Target (flavin reductase from Actinoplanes): MDGGHRPKRPEWDCAACGRDWPCDPAREELAADTGGGTTLAVLMWTYLEDFALDAGPGPFAGAFDRFIAWTRGGTRGQ

Starting binder (a nanobody): QVQLQESGGGLVQPGGSLRLSCAASGDDFSFGAVGWYRQAPGHQRELVAVKFLFILSEYTESVKGRFTISRDNARKMVYLQMNSLKPEDTAVYYCNALRPRDENGRPFKDEYWGQGTQVTVSS

Modelled complex:
């Protein structure tokens, strides 16, 4: 089974639910797996780099909110 | 197994410059994130700068415009150019290398630290 909320590249839709990855379940799993904080932020920057390379010259501002912004506020203390 | 060794620290006057180097030794250098952290006495270790594998870099706000991180994968080196140094930059600086994902792209933490190099900014 290909379970789990993982990105399908190069579109970066979630393989499980079809929403933009990271979807809410993926964000919860990533925060739990890393313990949050700087480790989570650095991990998400590495995914953003792959996304940027797949997307080419596209709107980067939306990508920051999608990949990074949520790591700073909603996952503290995990 | 990877070993990291920092160099380039020292005493410098406010407004001065230093360049930190981090040499990696071991089997490989395919880290998705390499960077510099610092710790001043009585403070928690904080991220200063991180260089990702391809195009991205990120800096803590207090050093933006003054510090520049770079990496040389062929020589297995990471550098931090520190300009316009301030007394509040005084700290032990640690090199860090992180492989935050496994070969399947899933979260994984393979992390290495250097021993640290002292930077002191004082009149």

The site comprised helical target residues from Ala26 to Leu53 and loop residues nearer the N-terminus. It mixed hydrophobic side chains, such as Val42, Leu43 and Trp45, with the acidic Glu29, Asp33, Glu49 and Asp50. The nanobody engaged it mainly through CDR2 and CDR3. Residues are numbered sequentially along each chain, rather than by an antibody scheme. All structures were modeled, so every effect on binding is a prediction, not a measurement.

## Variant 1: F54G

Binder Phe54 in CDR2 lay against target Glu49 and Leu53 and made a backbone hydrogen bond to Glu49. With F54G, the variant performed about as well as the starting design in silico and was not kept. Its placement was uncertain, but the result suggested that the ring contributed little.

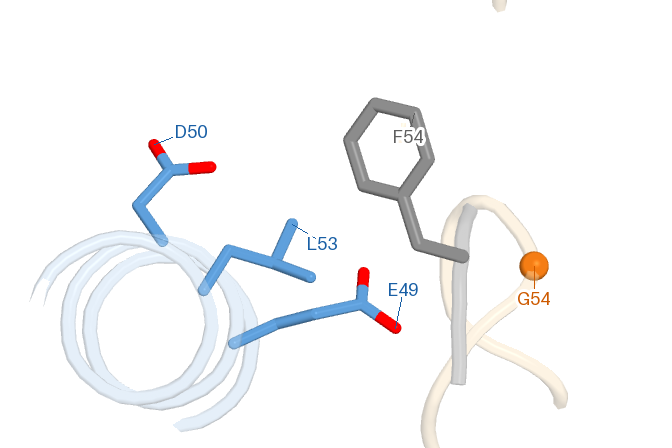
F54G overlaid on the earlier pose, with the old residue gray, the new one orange, and target Glu49, Asp50 and Leu53 blue. Each close-up shows one of several predicted models, with close polar atoms joined by dashes; some don't hold up in repeat predictions, and the text doesn't count them.

## Variant 2: F54V, R101I, P107I

F54V was combined with R101I and P107I in CDR3. Binder Arg101 had touched target Leu43, Thr46 and Tyr47, hydrogen-bonded to Thr46 and formed a salt bridge with Asp50. Binder Pro107 had met target Leu30, Asp33 and Leu43. The variant underperformed the starting design in silico and could not be placed reliably. Losing arginine's polar bonds may have mattered, but no substitution was isolated.

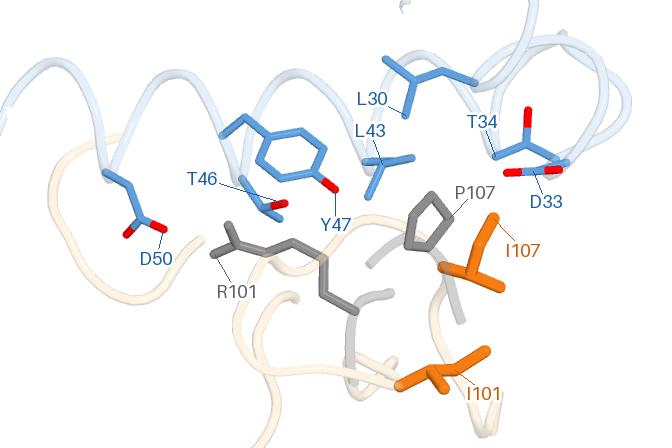
R101I and P107I overlaid on the earlier pose, near target Asp33, Leu43, Thr46 and Asp50.

## Variant 3: F54W

F54W enlarged the binder ring resting on target Glu49 and Leu53. Predicted binding was essentially unchanged, and the starting design was retained. Tryptophan kept the same contacts and backbone hydrogen bond, apparently gaining nothing from its extra surface.

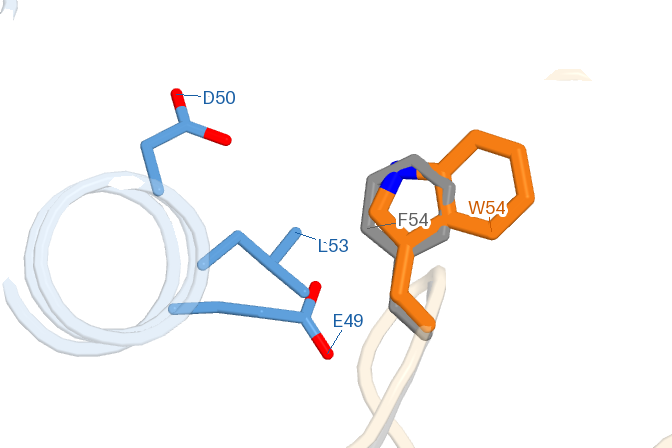
F54W beside target Glu49, Asp50 and Leu53.

## Variant 4: L98G, G105Y

In CDR3, L98G removed a side chain touching target Val42, and G105Y replaced a glycine whose backbone hydrogen-bonded to target Tyr47. The result was expected to be a weaker binder than the starting design. No dependable pose emerged; lost hydrophobic contact and crowding in the loop were both plausible causes.

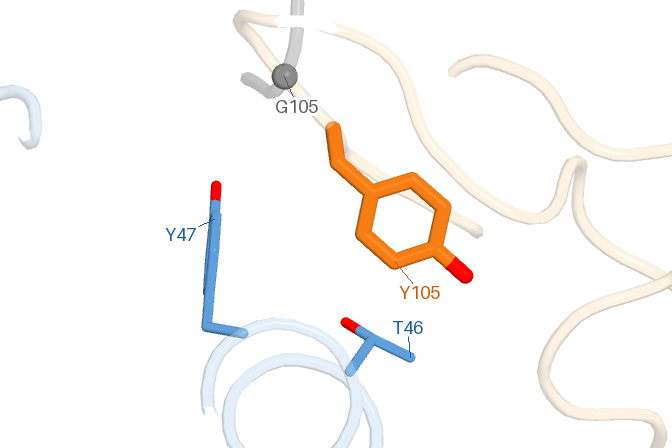
G105Y beside target Thr46 and Tyr47.

## Variant 5: F52Y, L53I, R101L

F52Y altered a CDR2 ring lying on target Trp45 and Thr46, L53I changed a residue whose backbone bonded to target Glu49, and R101L removed the charge paired with target Asp50. In silico, the combination underperformed the starting design. Its contacts were unresolved, although it shared the loss of binder Arg101 with variant 2.

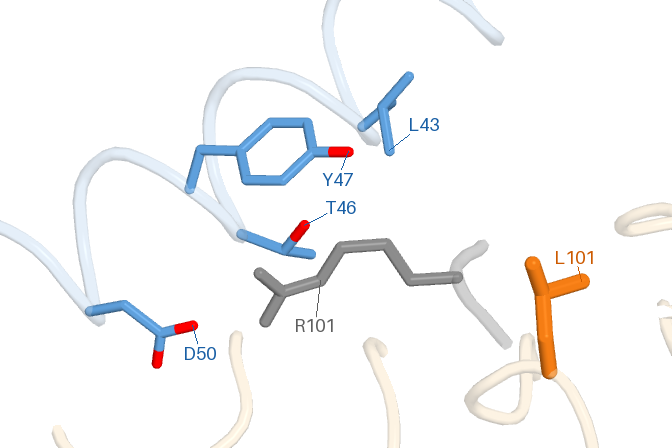
R101L overlaid on the earlier pose, near target Leu43, Thr46, Tyr47 and Asp50.

## Variant 6: K109Y

K109Y replaced a CDR3 lysine that touched only target Thr39. This variant was expected to be a far stronger binder than the starting design and became the best design so far.

The tyrosine contacted target Asp33, Thr34, Thr39 and Leu43, probably because a broad ring filled this partly polar patch better than a flexible lysine. The pose also shifted: binder Phe52, Leu98 and Pro100 gained contacts with target Glu49, Leu43 and Tyr47, respectively. Binder Leu56 lost its hold on target Glu49, and binder Glu58 left target Trp45.

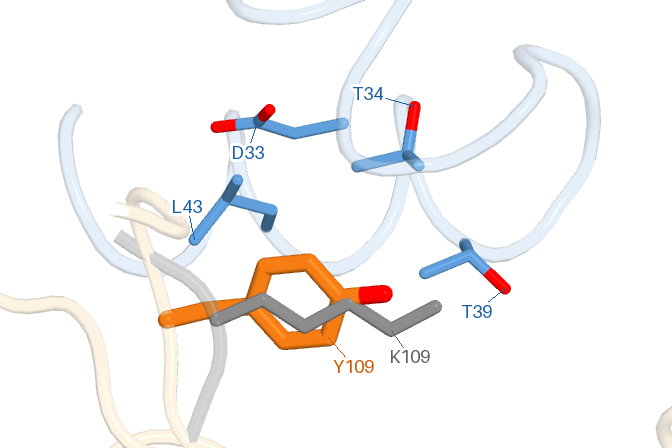
K109Y with the old binder overlaid on the new pose, near target Asp33, Thr34, Thr39 and Leu43.

## Variant 7: L53P

L53P put proline where the binder's CDR2 backbone hydrogen-bonded to target Glu49. It underperformed the best design so far by a wide margin in silico. No reliable pose was found, but proline lacks an amide hydrogen and restricts the backbone, so it probably disrupted that bond.

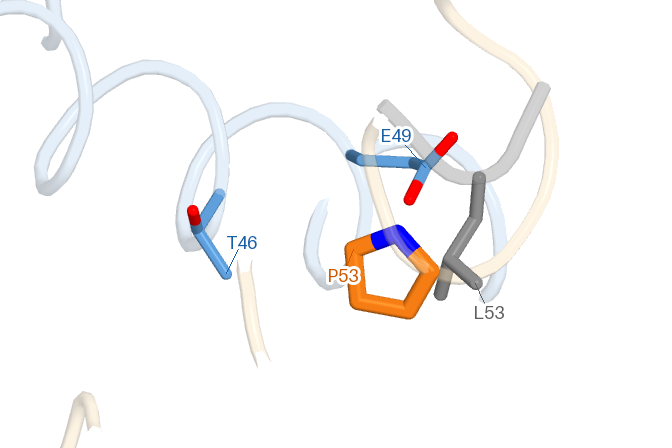
L53P beside target Thr46 and Glu49.

## Variant 8: F52Y

F52Y alone added a hydroxyl to the binder ring that now contacted target Val42, Trp45, Thr46 and Glu49. The variant roughly matched the best design so far in silico and was not adopted. Tyrosine met the same residues, suggesting that the ring itself did the work.

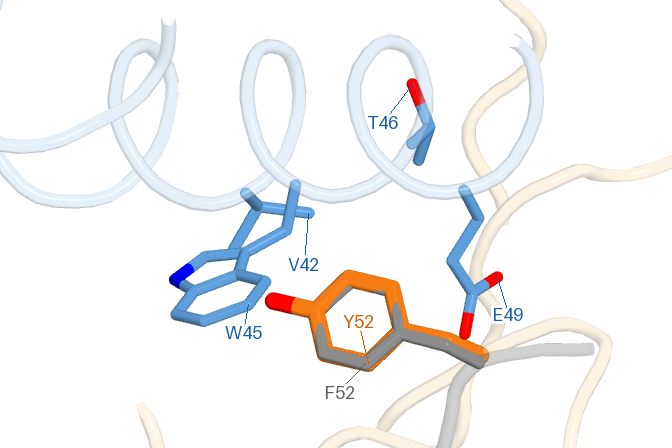
F52Y beside target Val42, Trp45, Thr46 and Glu49.

## Variant 9: V50N, P100I

V50N changed a CDR2 valine that grazed target Val42, and P100I replaced a CDR3 proline resting against target Thr46 and Tyr47. The pair was expected to give a much weaker binder than the best design so far. With the pose uncertain, a polar group near a hydrophobic surface and an altered CDR3 shape remained competing explanations.

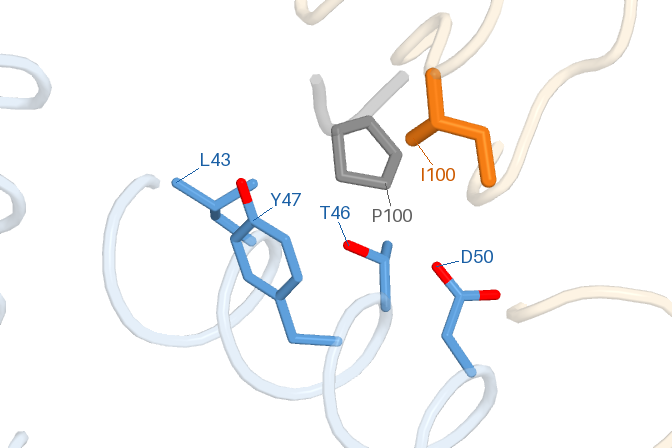
P100I overlaid on the earlier pose, near target Leu43, Thr46, Tyr47 and Asp50.

## Variant 10: E103D, F108Y

E103D shortened a CDR3 residue whose backbone bonded to target Arg6. F108Y changed one that lay among target Arg6, Trp21, Glu29 and Leu30, with backbone hydrogen bonds to Asp33 and Tyr47. The variant outperformed the best design so far in silico, and both substitutions were carried forward with K109Y.

Binder Asp103 kept its backbone bond. Binder Tyr108 retained the ring contacts and added hydrogen bonds to target Glu29 and the His5 backbone, while losing the bond to Tyr47. Binder Arg106 gained a salt bridge with target Glu29. The new hydroxyl plausibly suited this polar rim, but neither substitution was tested alone.

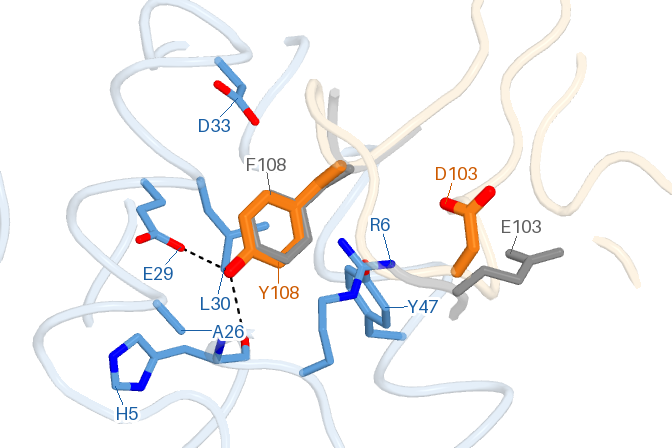
F108Y and E103D near target His5, Arg6, Glu29, Leu30 and Asp33.

## Variant 11: P100A, N104S

P100A and N104S changed CDR3 residues touching target Tyr47 and Gly3, respectively. In silico, this variant greatly underperformed the best design so far.

Binder Ala100 contacted target Thr46 and Tyr47 and bonded to Tyr47 through its backbone, while binder Ser104 had no stable partner. Binder Arg101 paired with target Asp50 but approached the like-charged Arg9. The links from binder Asp103 to target Arg6 and binder Arg106 to target Glu29 disappeared, suggesting an unfavorable rearrangement of the loop.

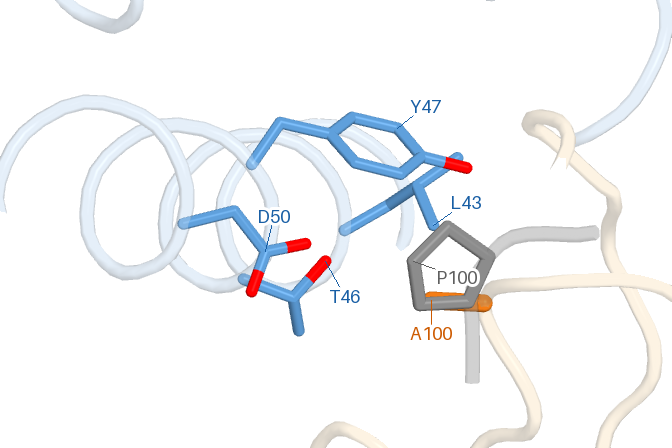
P100A beside target Leu43, Thr46, Tyr47 and Asp50.

## Variant 12: L53R, R101Y

L53R and R101Y replaced binder residues whose backbones bonded to target Glu49 and Arg6, respectively. A weaker binder than the best design so far was expected.

Binder Arg53 kept its backbone bond and formed a salt bridge with target Asp50. Binder Tyr101 lay against target Tyr47 and Asp50, hydrogen-bonding to the latter. However, binder Asp103 and Arg106 again lost their links to target Arg6 and Glu29, which may have outweighed the gains.

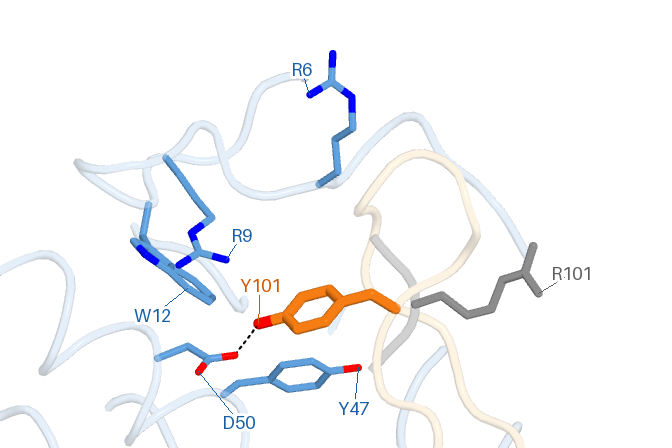
R101Y near target Arg6, Arg9, Trp12, Tyr47 and Asp50.

## Variant 13: R101K, Y109I

R101K conserved the charge of a binder residue whose backbone bonded to target Arg6. Y109I removed the tyrosine that covered target Asp33, Thr34, Thr39 and Leu43 and hydrogen-bonded to the Asp33 backbone. The variant was expected to be a far weaker binder than the best design so far, and its pose was unresolved. Variant 6 made the lost tyrosine the likelier cause, though R101K could have contributed.

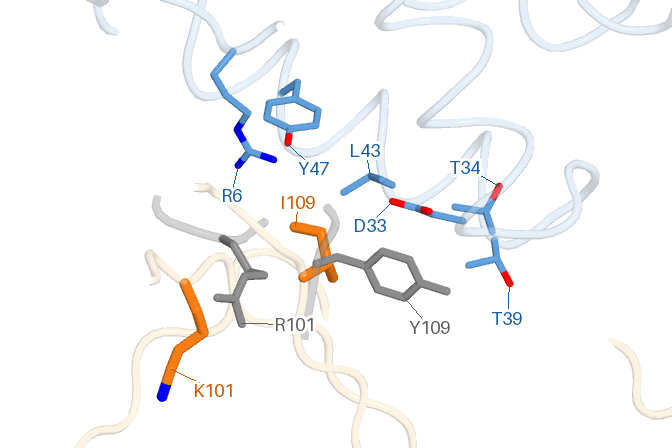
Y109I and R101K overlaid on the earlier pose, near target Arg6, Asp33, Thr34, Thr39 and Leu43.

## Variant 14: P100L

P100L alone replaced the binder proline lying against target Tyr47. The variant severely underperformed the best design so far in silico. Leucine only brushed target Leu43, while binder Leu98 and Arg106 lost contact with target Leu43 and Asp33, respectively. A bulkier residue without proline's constraint probably unseated the loop.

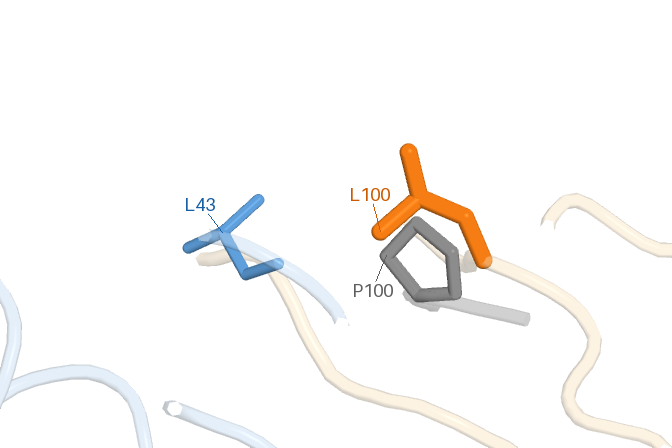
P100L with the old binder overlaid on the new pose, beside target Leu43.

## Variant 15: L53R, R101Y, N104S

L53R, R101Y and N104S changed binder residues that had engaged target Glu49, Arg6 and Gly3, respectively. Together they underperformed the best design so far in silico. Binder Arg53 and Tyr101 bonded to target Asp50 as in variant 12, and binder Ser104 made no lasting contact. The same CDR3 links to target Arg6 and Glu29 were lost, pointing to a shared cause.

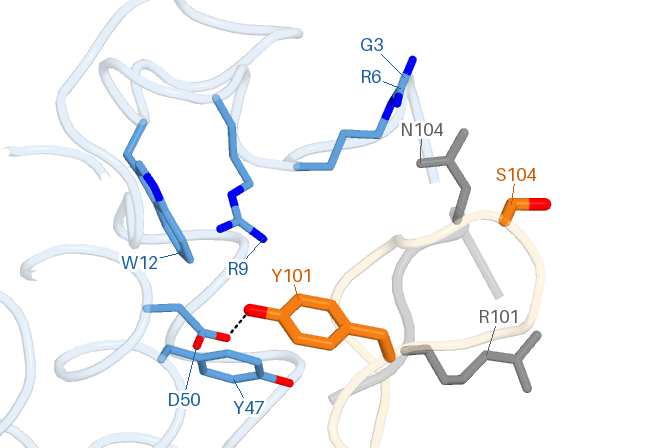
R101Y and N104S near target Gly3, Arg6, Tyr47 and Asp50.

## Variant 16: L53R

L53R was tested alone at the CDR2 position whose backbone bonded to target Glu49. Predicted binding stayed level with the best design so far, which was retained. Arginine kept that bond and added a salt bridge with target Asp50, perhaps offset by binder Phe54 losing its bond to target Glu49. This neutral result implicated R101Y in the decline of variant 12.

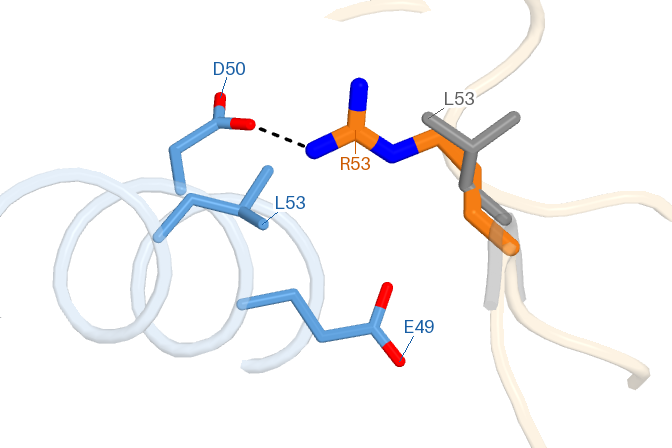
Binder substitution L53R beside target Glu49, Asp50 and Leu53.

## Variant 17: L98F

L98F enlarged a CDR3 side chain touching target Leu43. The variant was expected to be a weaker binder than the best design so far. Phenylalanine reached target Thr39 and Val42 as well as Leu43, so the contacts did not explain the decline.

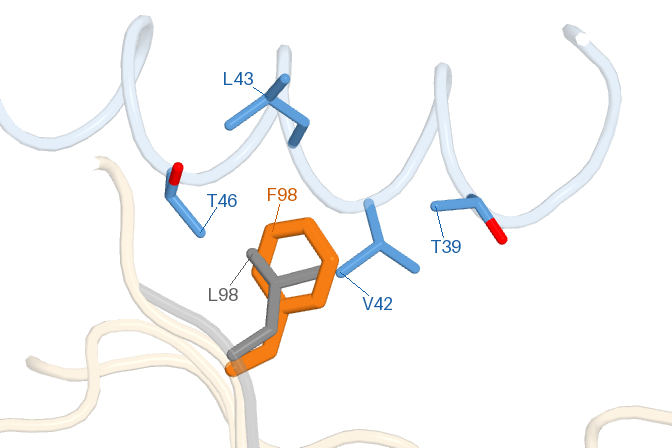
L98F beside target Thr39, Val42, Leu43 and Thr46.

## Variant 18: F54N, E111L

F54N replaced the CDR2 ring on target Glu49 and Leu53, and E111L changed a CDR3 glutamate in marginal contact with target Thr39. In silico, the pair heavily underperformed the best design so far, and no trustworthy pose resulted. Because binder position 54 had earlier tolerated glycine, loss of the ring alone was an unconvincing explanation, and the cause remained unclear.

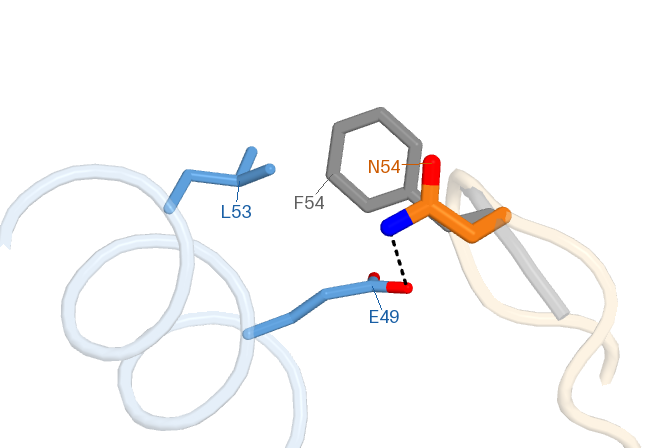
F54N beside target Glu49 and Leu53.

## Variant 19: P100A, D102F, N104S

P100A and N104S, at the binder positions touching target Tyr47 and Gly3, were combined with D102F, which replaced a CDR3 aspartate that scarcely reached target Arg6. This variant outperformed the best design so far in silico, and all three substitutions were kept.

Binder Phe102 nestled among target Pro7, Arg9, Trp12, Tyr47 and Asp50. Binder Ala100 and Ser104 preserved the earlier contacts, and new backbone hydrogen bonds joined binder Ser104 to target Arg6 and binder Arg101 and Tyr108 to target Tyr47. Only D102F distinguished this variant from variant 11, so it accounted for the reversal, probably by anchoring the loop in a partly aromatic pocket.

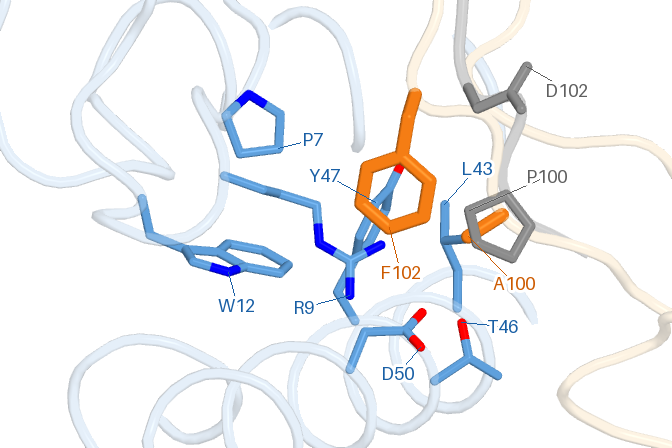
D102F and P100A near target Pro7, Arg9, Trp12, Tyr47 and Asp50.

## Resulting design and target preferences

Variant 19 was the best design overall, carrying P100A, D102F, E103D, N104S, F108Y and K109Y, all in CDR3. It was expected to be a far stronger binder than the starting design, and its interface was modeled with confidence.

Final sequence: QVQLQESGGGLVQPGGSLRLSCAASGDDFSFGAVGWYRQAPGHQRELVAVKFLFILSEYTESVKGRFTISRDNARKMVYLQMNSLKPEDTAVYYCNALRARFDSGRPYYDEYWGQGTQVTVSS

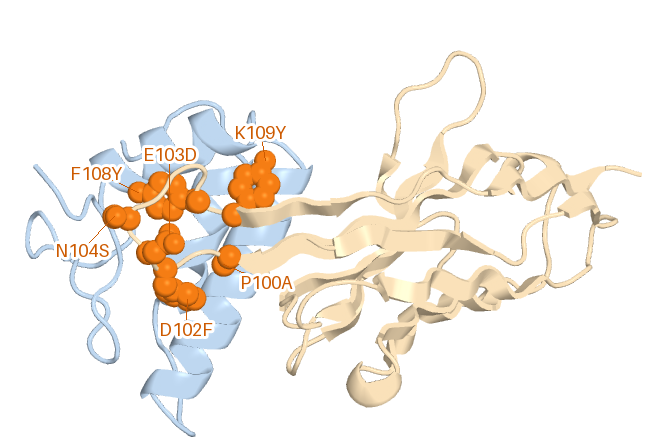
The final complex, with the target pale blue, the binder pale orange and side chains that differ from the start as orange spheres.

The predictions favored aromatic side chains at three CDR3 positions. Binder Tyr109 covered target Asp33, Thr34, Thr39 and Leu43, and binder Phe102 sat among target Pro7, Trp12 and Tyr47. Binder Tyr108, introduced only together with E103D, lay against target Trp21 and Leu30 while bonding to His5 and Glu29. Around these rings, the favored loop kept backbone bonds to target Arg6 and Tyr47, and binder Arg106 paired with target Glu29 and Asp33.

In CDR2, the models favored a phenylalanine or tyrosine ring at position 52 and a backbone at positions 53 to 55 able to hydrogen-bond to target Glu49. A larger ring at binder position 54 or a positive charge at 53 brought no predicted gain. The predictions argued against proline at binder position 53, phenylalanine at 98, leucine at 100 and probably tyrosine at 101, and against P100A with N104S unless Phe102 accompanied them.